# Supplementary Note: Sequential edits to a nanobody against a polymorphic toxin type 35 domain-containing protein from *Paenibacillus*

The target is the polymorphic toxin type 35 domain-containing protein from *Paenibacillus*; the sequence used may be one domain of it.

Target sequence: MFKRYESHVFSADHIKDGIMKLGKDRQLIFSSITEKIGSVDSSKFKQGSNQMHTKINGYDVTIRFYVNENGTVINVNTFMGTADRVIGNLIK

Starting nanobody, numbered sequentially from its first residue: QVQLVESGGGLVQPGGSLRLSCAASGSVFRVLASGWYRQAPGKQRELVAHITSSGSTKYADSVKGRFTISRDNAKNTVYLQMNSLKPEDTAVYYCNELLYNRVSGDVFDLELYNSWGQGTQVTVSS

This is the structural model for those sequences.
């Protein structure tokens, strides 16, 4: 079952915090997010909540996602800045 | 669901070469990143080589200059060319792909599948 990435990544709060600075449109921004997930060593993912800190278009961002029992990455969320709190496994 | 099948492993003398292949089959998908990992007995699995969909590559220090990762998107196959092999390269080699099946360009969250092959043995021995 698919989840809407616009409801989490492009929420009103995220837009207010500047998520649209990451790219020219939502599809490009989401592609940039997934490319950042793909750029790290995927053997470092752990079942459950995962978090990573990176830069997109020069801005610090926090990417969070869940890994289910089959190893599938779901519930991708992203917001501006480097979160102070780590939820789950921090991927370096 | 995508299935990954490694091939090309075997026994080779030090200084020799092998080319590993990892063929992906199954549903149509977009590949985000591909990698080769290895695991020797009693050791943790380690990243050997990584390639993103944009073509960016990364290698473990121990294999730089000797190994080359490449991907043929038309064949859904990722390769590892291994030259100047050493006994310390002996391991089971696993391919890994992170990929998604993109639904029509609407606002749905995509599932990213983290798929692993079963492995192919590489043994470097005199």
């Amino acid at each position: 079952m698919f989840k809407r990435y616009e409801s989490h990544v492009f929420s009103a709060d995220h837009i207010k915090d500047g998520i649209m600075k990451l790219g020219k449109d939502r599809q490009l921004i989401f592609s940039s997010i997934t490319e950042k997930i793909g750029s790290v060593d995927s053997s470092k993912f752990k079942q459950g909540s995962n978090q990573m800190h990176t830069k997109i278009n020069g801005y610090d961002v926090t990417i969070r996602f869940y890994v289910n029992e089959n190893g599938t990455v779901i519930n991708v969320n992203t917001f501006m800045g480097t979160a102070d709190r780590v939820i789950g496994n921090l991927i370096k | 669901q995508v299935q990954l099948v490694e091939s090309g492993g075997g026994l080779v003398q030090p200084g020799g070469s092998l080319r590993l292949s990892c063929a992906a089959s199954g549903s149509v998908f977009r590949v985000l990143a591909s990698g080769w990992y290895r695991q020797a007995p009693g050791k943790q699995r380690e990243l050997v080589a990584h390639i993103t969909s944009s073509g960016s590559t990364k290698y473990a220090d121990s294999v730089k200059g000797r190994f080359t990762i490449s991907r043929d998107n038309a064949k859904n196959t990722v390769y590892l060319q291994m030259n100047s092999l050493k006994p310390e390269d002996t391991a089971v080699y696993y391919c890994n792909e992170l990929l998604y099946n993109r639904v029509s360009g609407d606002v749905f969250d995509l599932e990213l599948y983290n798929s692993w092959g079963q492995g192919t043995q590489v043994t470097v021995s005199s």

Structures here are modelled, and every outcome reflects a computed judgement of the interface, not a binding measurement. Each round was compared with the incumbent, the best design up to that point, which at first was the starting nanobody.

## Round 1: L110I + N114G

The round 1 edits, L110I + N114G, both in CDR3, were together predicted to diminish binding, and the incumbent stayed. In the incumbent, L110 made only slight contact with the target's K3, while N114 hydrogen-bonded to the target's S42. No reliable pose was obtained for the variant. Glycine has no side chain with which to replace the asparagine's bond, a plausible cause, but the two edits were not tested apart.

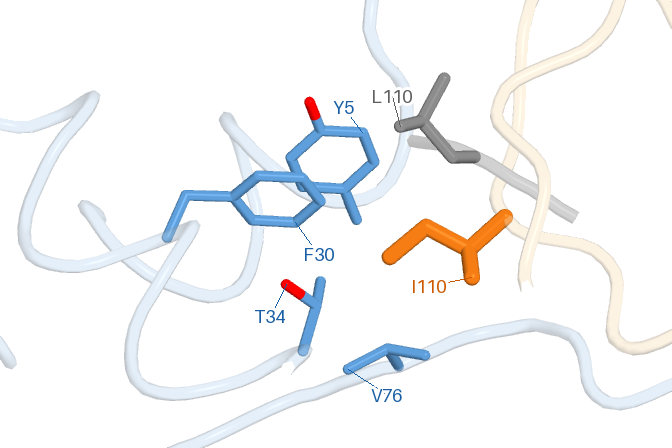
Close-up of L110I, with the old side chain in gray, the new one in orange and target residues Y5, F30, T34 and V76 in blue. Dashes in these pictures mark polar contacts in a single prediction; the text counts only contacts that most of the models share.

## Round 2: F108L

Predicted affinity was lower with F108L, a single CDR3 edit, so F108 was kept. Its aromatic ring had rested against the target's F2. Leucine is also oily but smaller and has no ring, and the model gave no dependable placement for it. Losing the ring-to-ring contact with F2 may explain the drop in this setting.

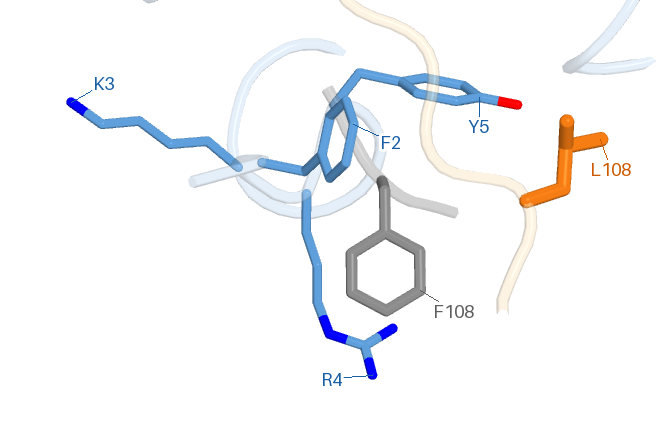
Close-up of F108L, laid onto the earlier design's pose, with target residues F2, K3, R4 and Y5.

## Round 3: D106M + D109H

The pair D106M + D109H, again in CDR3, was predicted to be harmful and was not carried forward. D106 had no steady contact with the target, whereas D109 sat against the target's K3. The variant's pose could not be trusted, so its new contacts are unknown. Aspartate's negative charge suits a neighboring lysine, and histidine does not supply it; that may have contributed, though D106M could equally be involved.

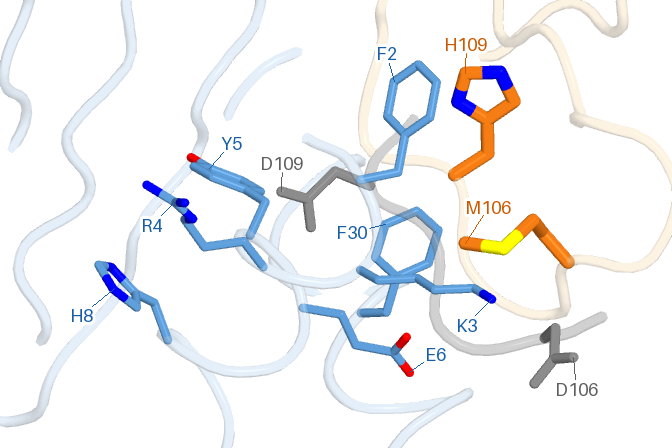
Close-up of D106M and D109H, with target residues F2, K3, R4, Y5, E6, H8 and F30.

## Round 4: L32K + V107F

L32K + V107F, one edit in CDR1 and one in CDR3, were together expected to reduce affinity by a large margin. The incumbent remained in place. L32 had nestled against the target's T34, E35 and G38; V107 had no lasting contact. The modelling did not settle on a pose for the variant. Putting a charged lysine where an oily leucine had been in close contact is the likelier problem, but the pairing leaves V107F under suspicion too.

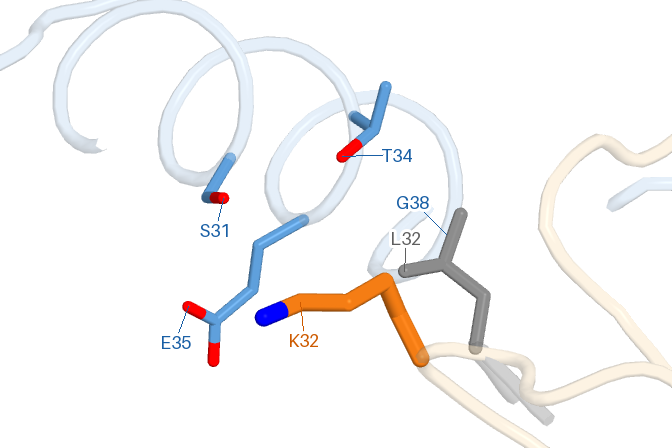
Close-up of L32K, laid onto the earlier design's pose, with target residues S31, T34, E35 and G38.

## Round 5: R102E + F108Y

With R102E + F108Y, both in CDR3, predicted affinity was much lower, and neither edit was kept. R102 had touched nothing steadily on the target, and F108 had leaned on the target's F2. Tyrosine keeps the aromatic ring and adds a polar hydroxyl, while glutamate reverses the arginine's charge. With the variant's pose uncertain, the contacts do not explain so large a loss or show which edit caused it.

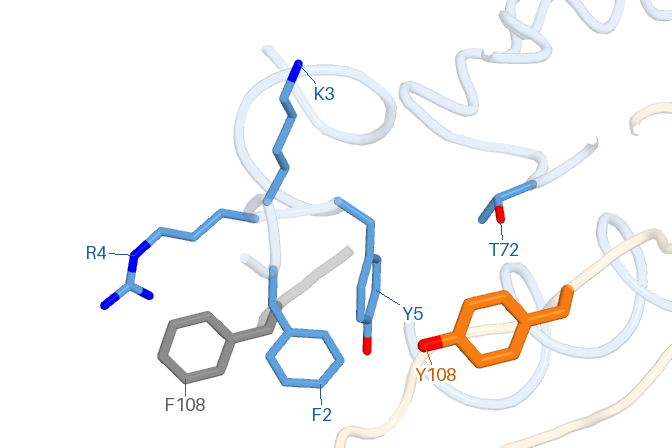
Close-up of F108Y, laid onto the earlier design's pose, with target residues F2, K3, R4, Y5 and T72.

## Round 6: D106E

D106E, a lone CDR3 edit, was predicted to diminish binding severely, and D106 stayed. The change is small on paper: glutamate carries the same negative charge on a side chain one carbon longer. D106 had no steady contact to lose, and the variant yielded no trustworthy pose. The size of the effect is therefore unexplained by the contacts.

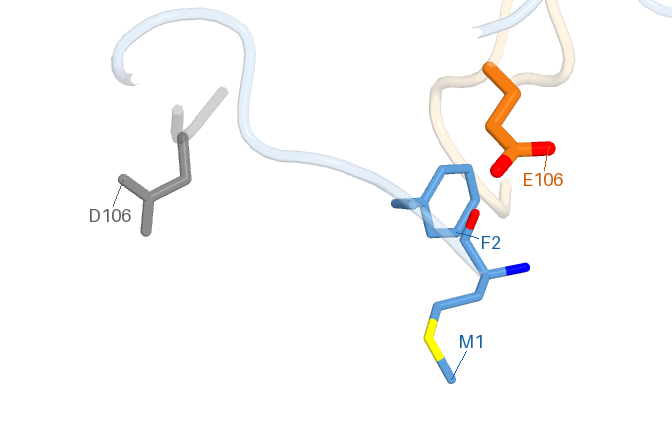
Close-up of D106E, laid onto the earlier design's pose, with target residues M1 and F2.

## Round 7: S54N + D109N

The combination S54N + D109N, in CDR2 and CDR3, was predicted to be harmful, leaving the incumbent unchanged. S54 had hydrogen-bonded to the target's E35, and D109 had sat beside the target's K3. No pose firm enough to interpret emerged for the variant. Asparagine can still form hydrogen bonds, but at position 109 it removes a negative charge next to a lysine. That may have weakened the contact, although S54N was not ruled out.

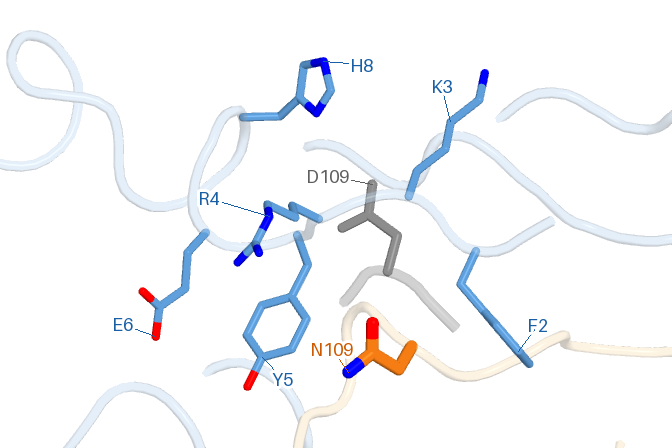
Close-up of D109N, laid onto the earlier design's pose, with target residues F2, K3, R4, Y5, E6 and H8.

## Round 8: F108W + L112E

F108W + L112E, two CDR3 edits, were expected to reduce affinity strongly when combined, and were dropped. F108 had rested on the target's F2. L112 had covered the target's T34 and V73, while its backbone hydrogen-bonded to the backbone of V73. The variant's geometry was too uncertain to read. A charged glutamate facing oily V73 is a probable source of trouble, but the larger ring at 108 was not tested separately.

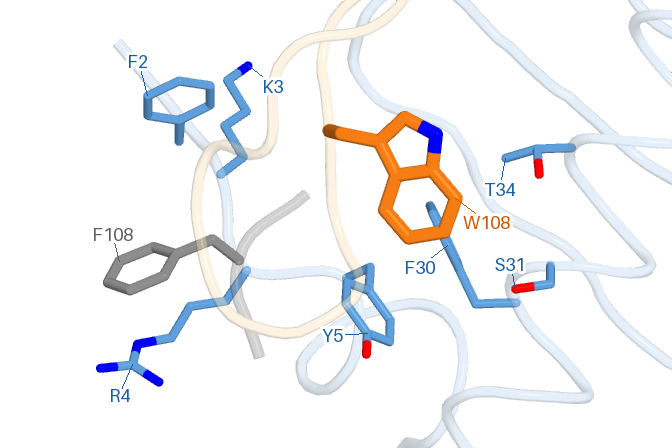
Close-up of F108W, laid onto the earlier design's pose, with target residues F2, K3, R4, Y5, F30, S31 and T34.

## Round 9: L98S

Predicted affinity fell sharply with L98S, a single edit in CDR3, and L98 was retained. This leucine had pressed against the target's I37, an oily pairing. Serine is smaller and polar, so it probably could not replace that contact. No convincing pose was found for the variant, but the drop belongs to this edit alone.

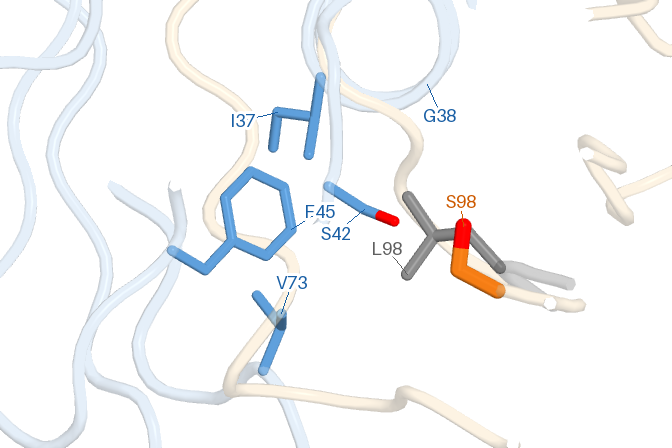
Close-up of L98S, laid onto the earlier design's pose, with target residues I37, G38, S42, F45 and V73.

## Round 10: L32F + D109P

L32F + D109P, in CDR1 and CDR3, were jointly predicted to be harmful, so the incumbent held. Here the variant's contacts could be read, in a different pose. F32 kept contact with the target's T34 but lost E35 and G38, which L32 had also touched. P109 left K3, rested on T72 and formed a backbone-to-backbone hydrogen bond with the target's V73. The new bond evidently did not compensate. Phenylalanine's bulk may suit this spot poorly, though the changed pose and the second edit make that tentative.

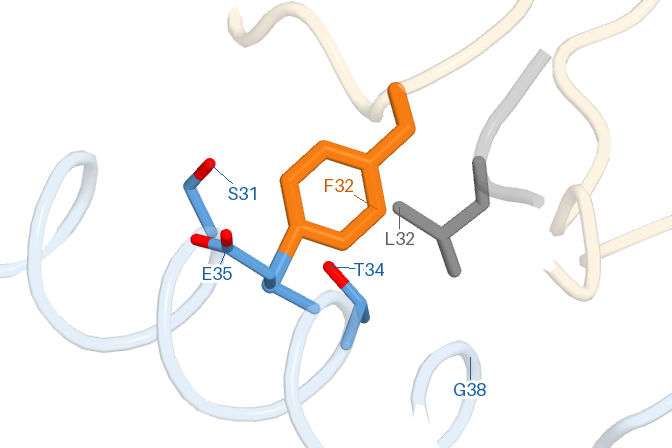
Close-up of L32F, with target residues S31, T34, E35 and G38.

## Round 11: N96D + L110F

The CDR3 pair N96D + L110F was predicted to diminish binding and went no further. N96 had hydrogen-bonded to the target's S42, while L110 had only grazed K3. The variant's pose was unreliable. Aspartate can still hydrogen-bond, but it brings a negative charge close to the target's acidic D41, which might be unfavorable. The round cannot separate that from the effect of the larger ring at 110.

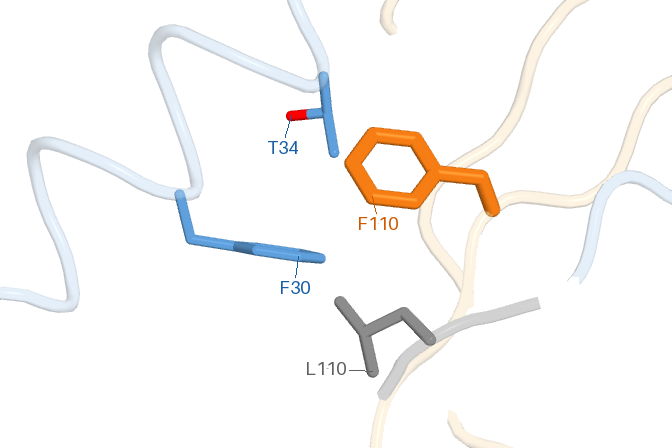
Close-up of L110F, laid onto the earlier design's pose, with target residues F30 and T34.

## Round 12: N101I

N101I, alone in CDR3, gave lower predicted affinity, and N101 was kept. Neither side chain had steady contact with the target, yet the whole pose shifted. Y37 gained a hydrogen bond to the target's S42, and D106 and D109 formed salt bridges with its K3 and R4. Against that, L32 lost G38, L112 lost T34, and N114 lost its hydrogen bond to S42. The losses may have outweighed the gains, but the contacts alone do not show why.

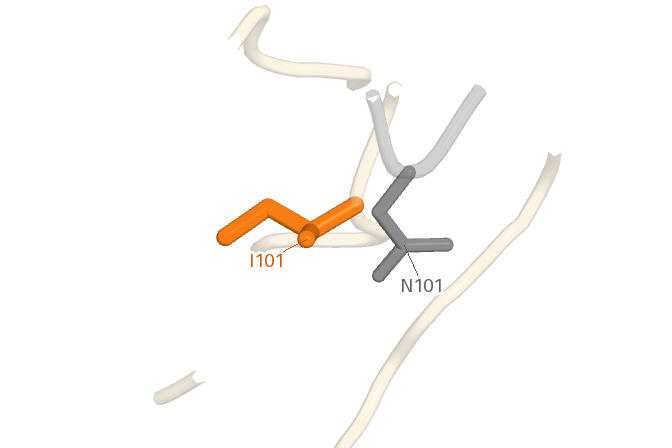
Close-up of N101I, where no target residue is close enough to be drawn.

## Round 13: E111Y + N114Y

E111Y + N114Y, both in CDR3, were predicted to be harmful as a pair, and the incumbent was unchanged. E111 had rested against the target's T72, and N114 had hydrogen-bonded to its S42. No pose could be assigned with confidence. Two bulky rings may have crowded positions where smaller or more flexible side chains had fitted, but neither edit was isolated.

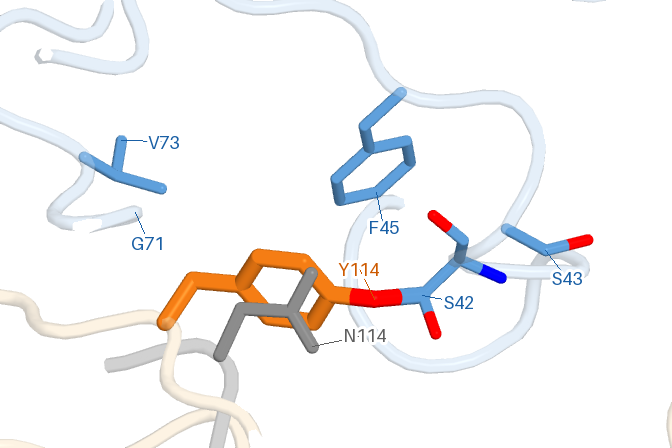
Close-up of N114Y, with target residues S42, S43, F45, G71 and V73.

## Round 14: H50N

H50N, a single CDR2 edit, was predicted to boost binding, and it was carried forward in the new incumbent. N50 kept the hydrogen bond to the backbone of the target's G38 but gave up H50's contact with S39. Elsewhere, T52 gained a hydrogen bond and close contact with E35, and Y37 gained a hydrogen bond to S42. Y37 lost its contacts with D41, and L98 moved off I37. A smaller polar side chain may have eased the fit while preserving the G38 bond.

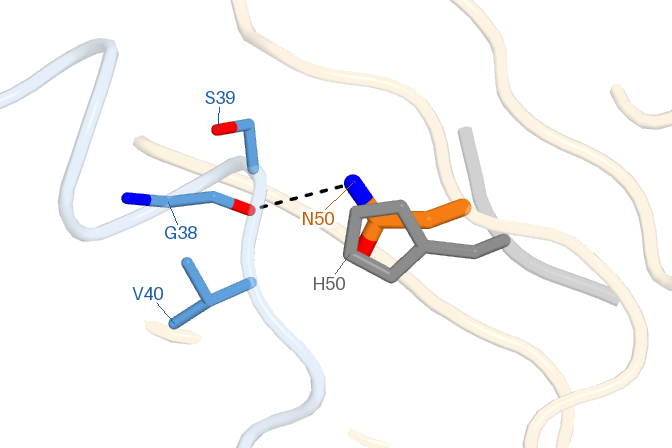
Close-up of H50N, with target residues G38, S39 and V40.

## Round 15: N50Y + Y100S

N50Y + Y100S, in CDR2 and CDR3, were together expected to reduce affinity greatly, and N50 and Y100 stayed. N50 had hydrogen-bonded to the backbone of the target's G38; Y100 had both hydrogen-bonded to T34 and lain against it. The variant could not be placed reliably. Tyrosine is much bulkier than asparagine, and serine much smaller than tyrosine, so either swap could have disturbed the fit.

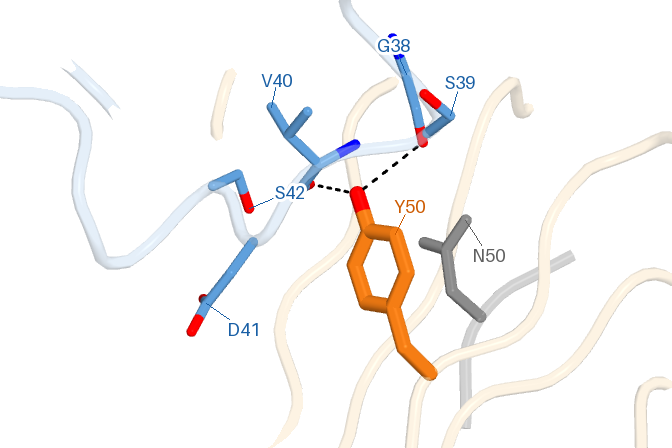
Close-up of N50Y, with target residues G38, S39, V40, D41 and S42.

## Round 16: L32I + L112I

Predicted affinity was higher with L32I + L112I, in CDR1 and CDR3, and both edits joined N50 in the new incumbent. I32 held on to the target's T34 but lost G38. I112 stayed on V73, kept the backbone-to-backbone hydrogen bond there and added contact with I37. Y37 regained a hydrogen bond to D41, and L98 reached S42. Y100 lost its hydrogen bond to T34, and F108 lost F2. Both edits preserved oily character, and the wider oily contact at 112 may have helped, but the credit is shared.

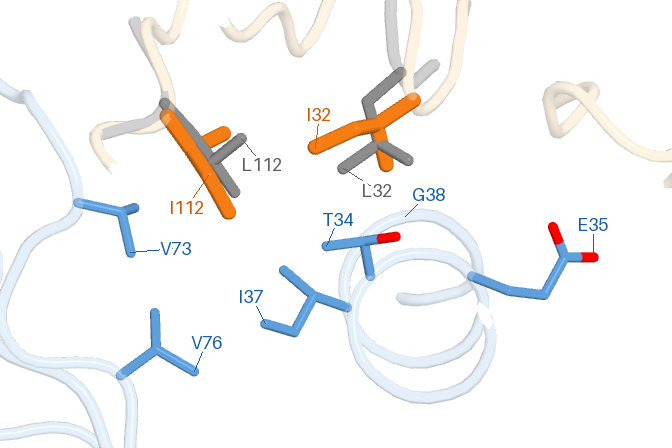
Close-up of L32I and L112I, with target residues T34, E35, I37, G38, V73 and V76.

## Round 17: F108L + L110F

The CDR3 pair F108L + L110F was predicted to be helpful, and both changes were carried forward. F108 had by then only skimmed the target's E6, S7 and F30; L108 settled against R26, I29 and F30. At 110, leucine had touched F30 and V76, and phenylalanine kept both while adding T34. V107 also gained R26, E111 gained T72, and N114 gained a hydrogen bond to the backbone of S42, whereas L47 lost D41. The broader oily contact around F30 probably contributed, but only the pair was tested here.

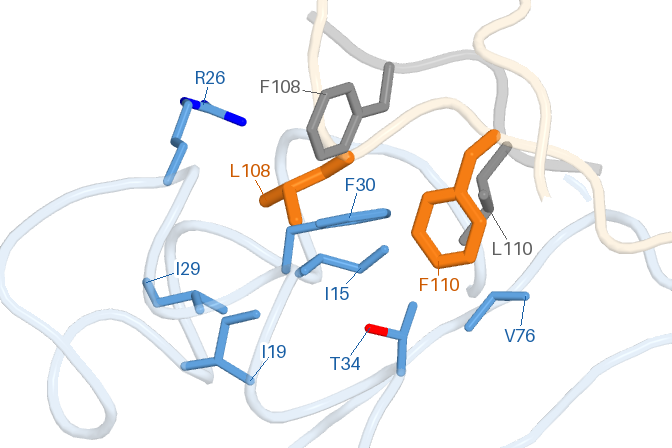
Close-up of F108L and L110F, with the old binder laid onto the new pose and target residues I15, I19, R26, I29, F30, T34 and V76.

## Round 18: A33H + S56K

A33H + S56K, in CDR1 and CDR2, were predicted to diminish binding by a wide margin, so the incumbent kept A33 and S56. A33 had sat against the target's G38, and S56 had made slight contact with E35. The variant gave no pose worth interpreting. Histidine is far bulkier than alanine and may have been too large beside G38. Lysine's charge might have suited E35, yet its own effect remains unknown.

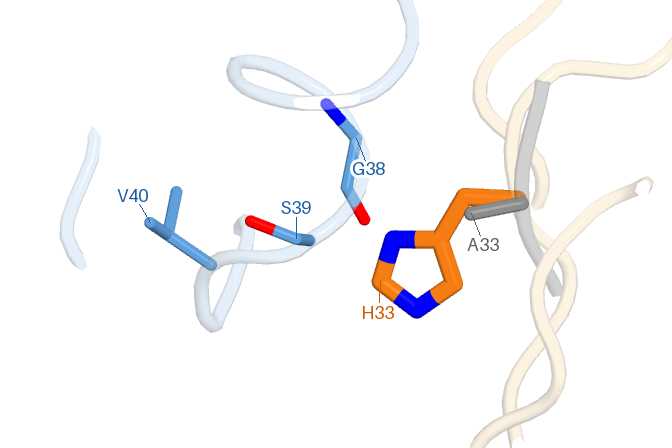
Close-up of A33H, with target residues G38, S39 and V40.

## Round 19: I32N

I32N, a single CDR1 edit, was predicted to be severely harmful, and I32 remained. Isoleucine had made oily contact with the target's T34; asparagine instead hydrogen-bonded to T34's backbone. V107 lost R26 and F30, and N114 lost its hydrogen bond to the backbone of S42. One new polar bond apparently did not make up for the lost oily contact and the changes in CDR3.

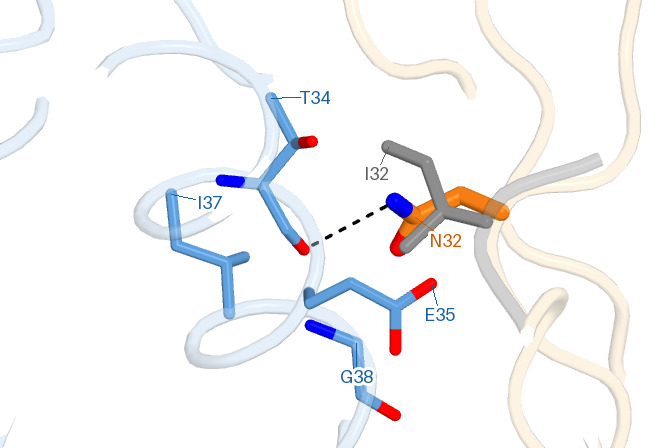
Close-up of I32N, with target residues T34, E35, I37 and G38.

The overall best was the design from round 17, carrying L32I, H50N, F108L, L110F and L112I. Its predicted affinity was far higher than that of the starting nanobody.

Final nanobody: QVQLVESGGGLVQPGGSLRLSCAASGSVFRVIASGWYRQAPGKQRELVANITSSGSTKYADSVKGRFTISRDNAKNTVYLQMNSLKPEDTAVYYCNELLYNRVSGDVLDFEIYNSWGQGTQVTVSS

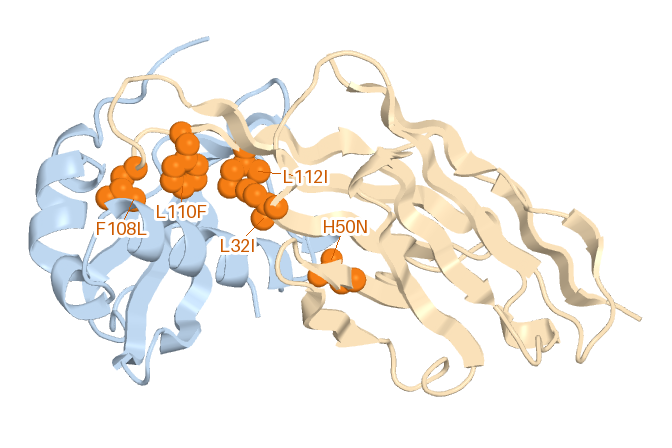
The whole final complex, with the target in pale blue, the binder in pale orange and the side chains that differ from the start as orange spheres.

## What this target wants from a binder

The predictions favor an oily CDR3 surface against the target's F30, I37 and V73. L98 is the clearest case, since serine there alone brought a large predicted loss. Positions 108 and 110 seem to work together: F108L was harmful alone and L110F was harmful beside N96D, yet the two together were helpful. At 112, isoleucine was favored alongside L32I, while glutamate appeared only in a strongly harmful pair.

Position 32, facing T34, favored a compact oily side chain. Asparagine was clearly poor there on its own; lysine and phenylalanine also fared badly, but with partners. Position 50 favored a small polar residue that bonds to the backbone of G38, and the bulky tyrosine failed only in a pair. Small A33 fits beside G38, and histidine there is best avoided, with the same reservation.

Polar contacts complete the modelled interface. T52 and S54 hydrogen-bond to E35, N96 and N114 to S42, and Y37 to D41 and S42. Replacing N96, N114 or S54 never helped, though always in combination; T52 and Y37 were not tested. D106 deserves particular care: even glutamate was strongly harmful, and in the final model D106 forms a salt bridge with R26. Finally, N101I shows that a residue without target contacts can still matter, so such positions should not be assumed free to change.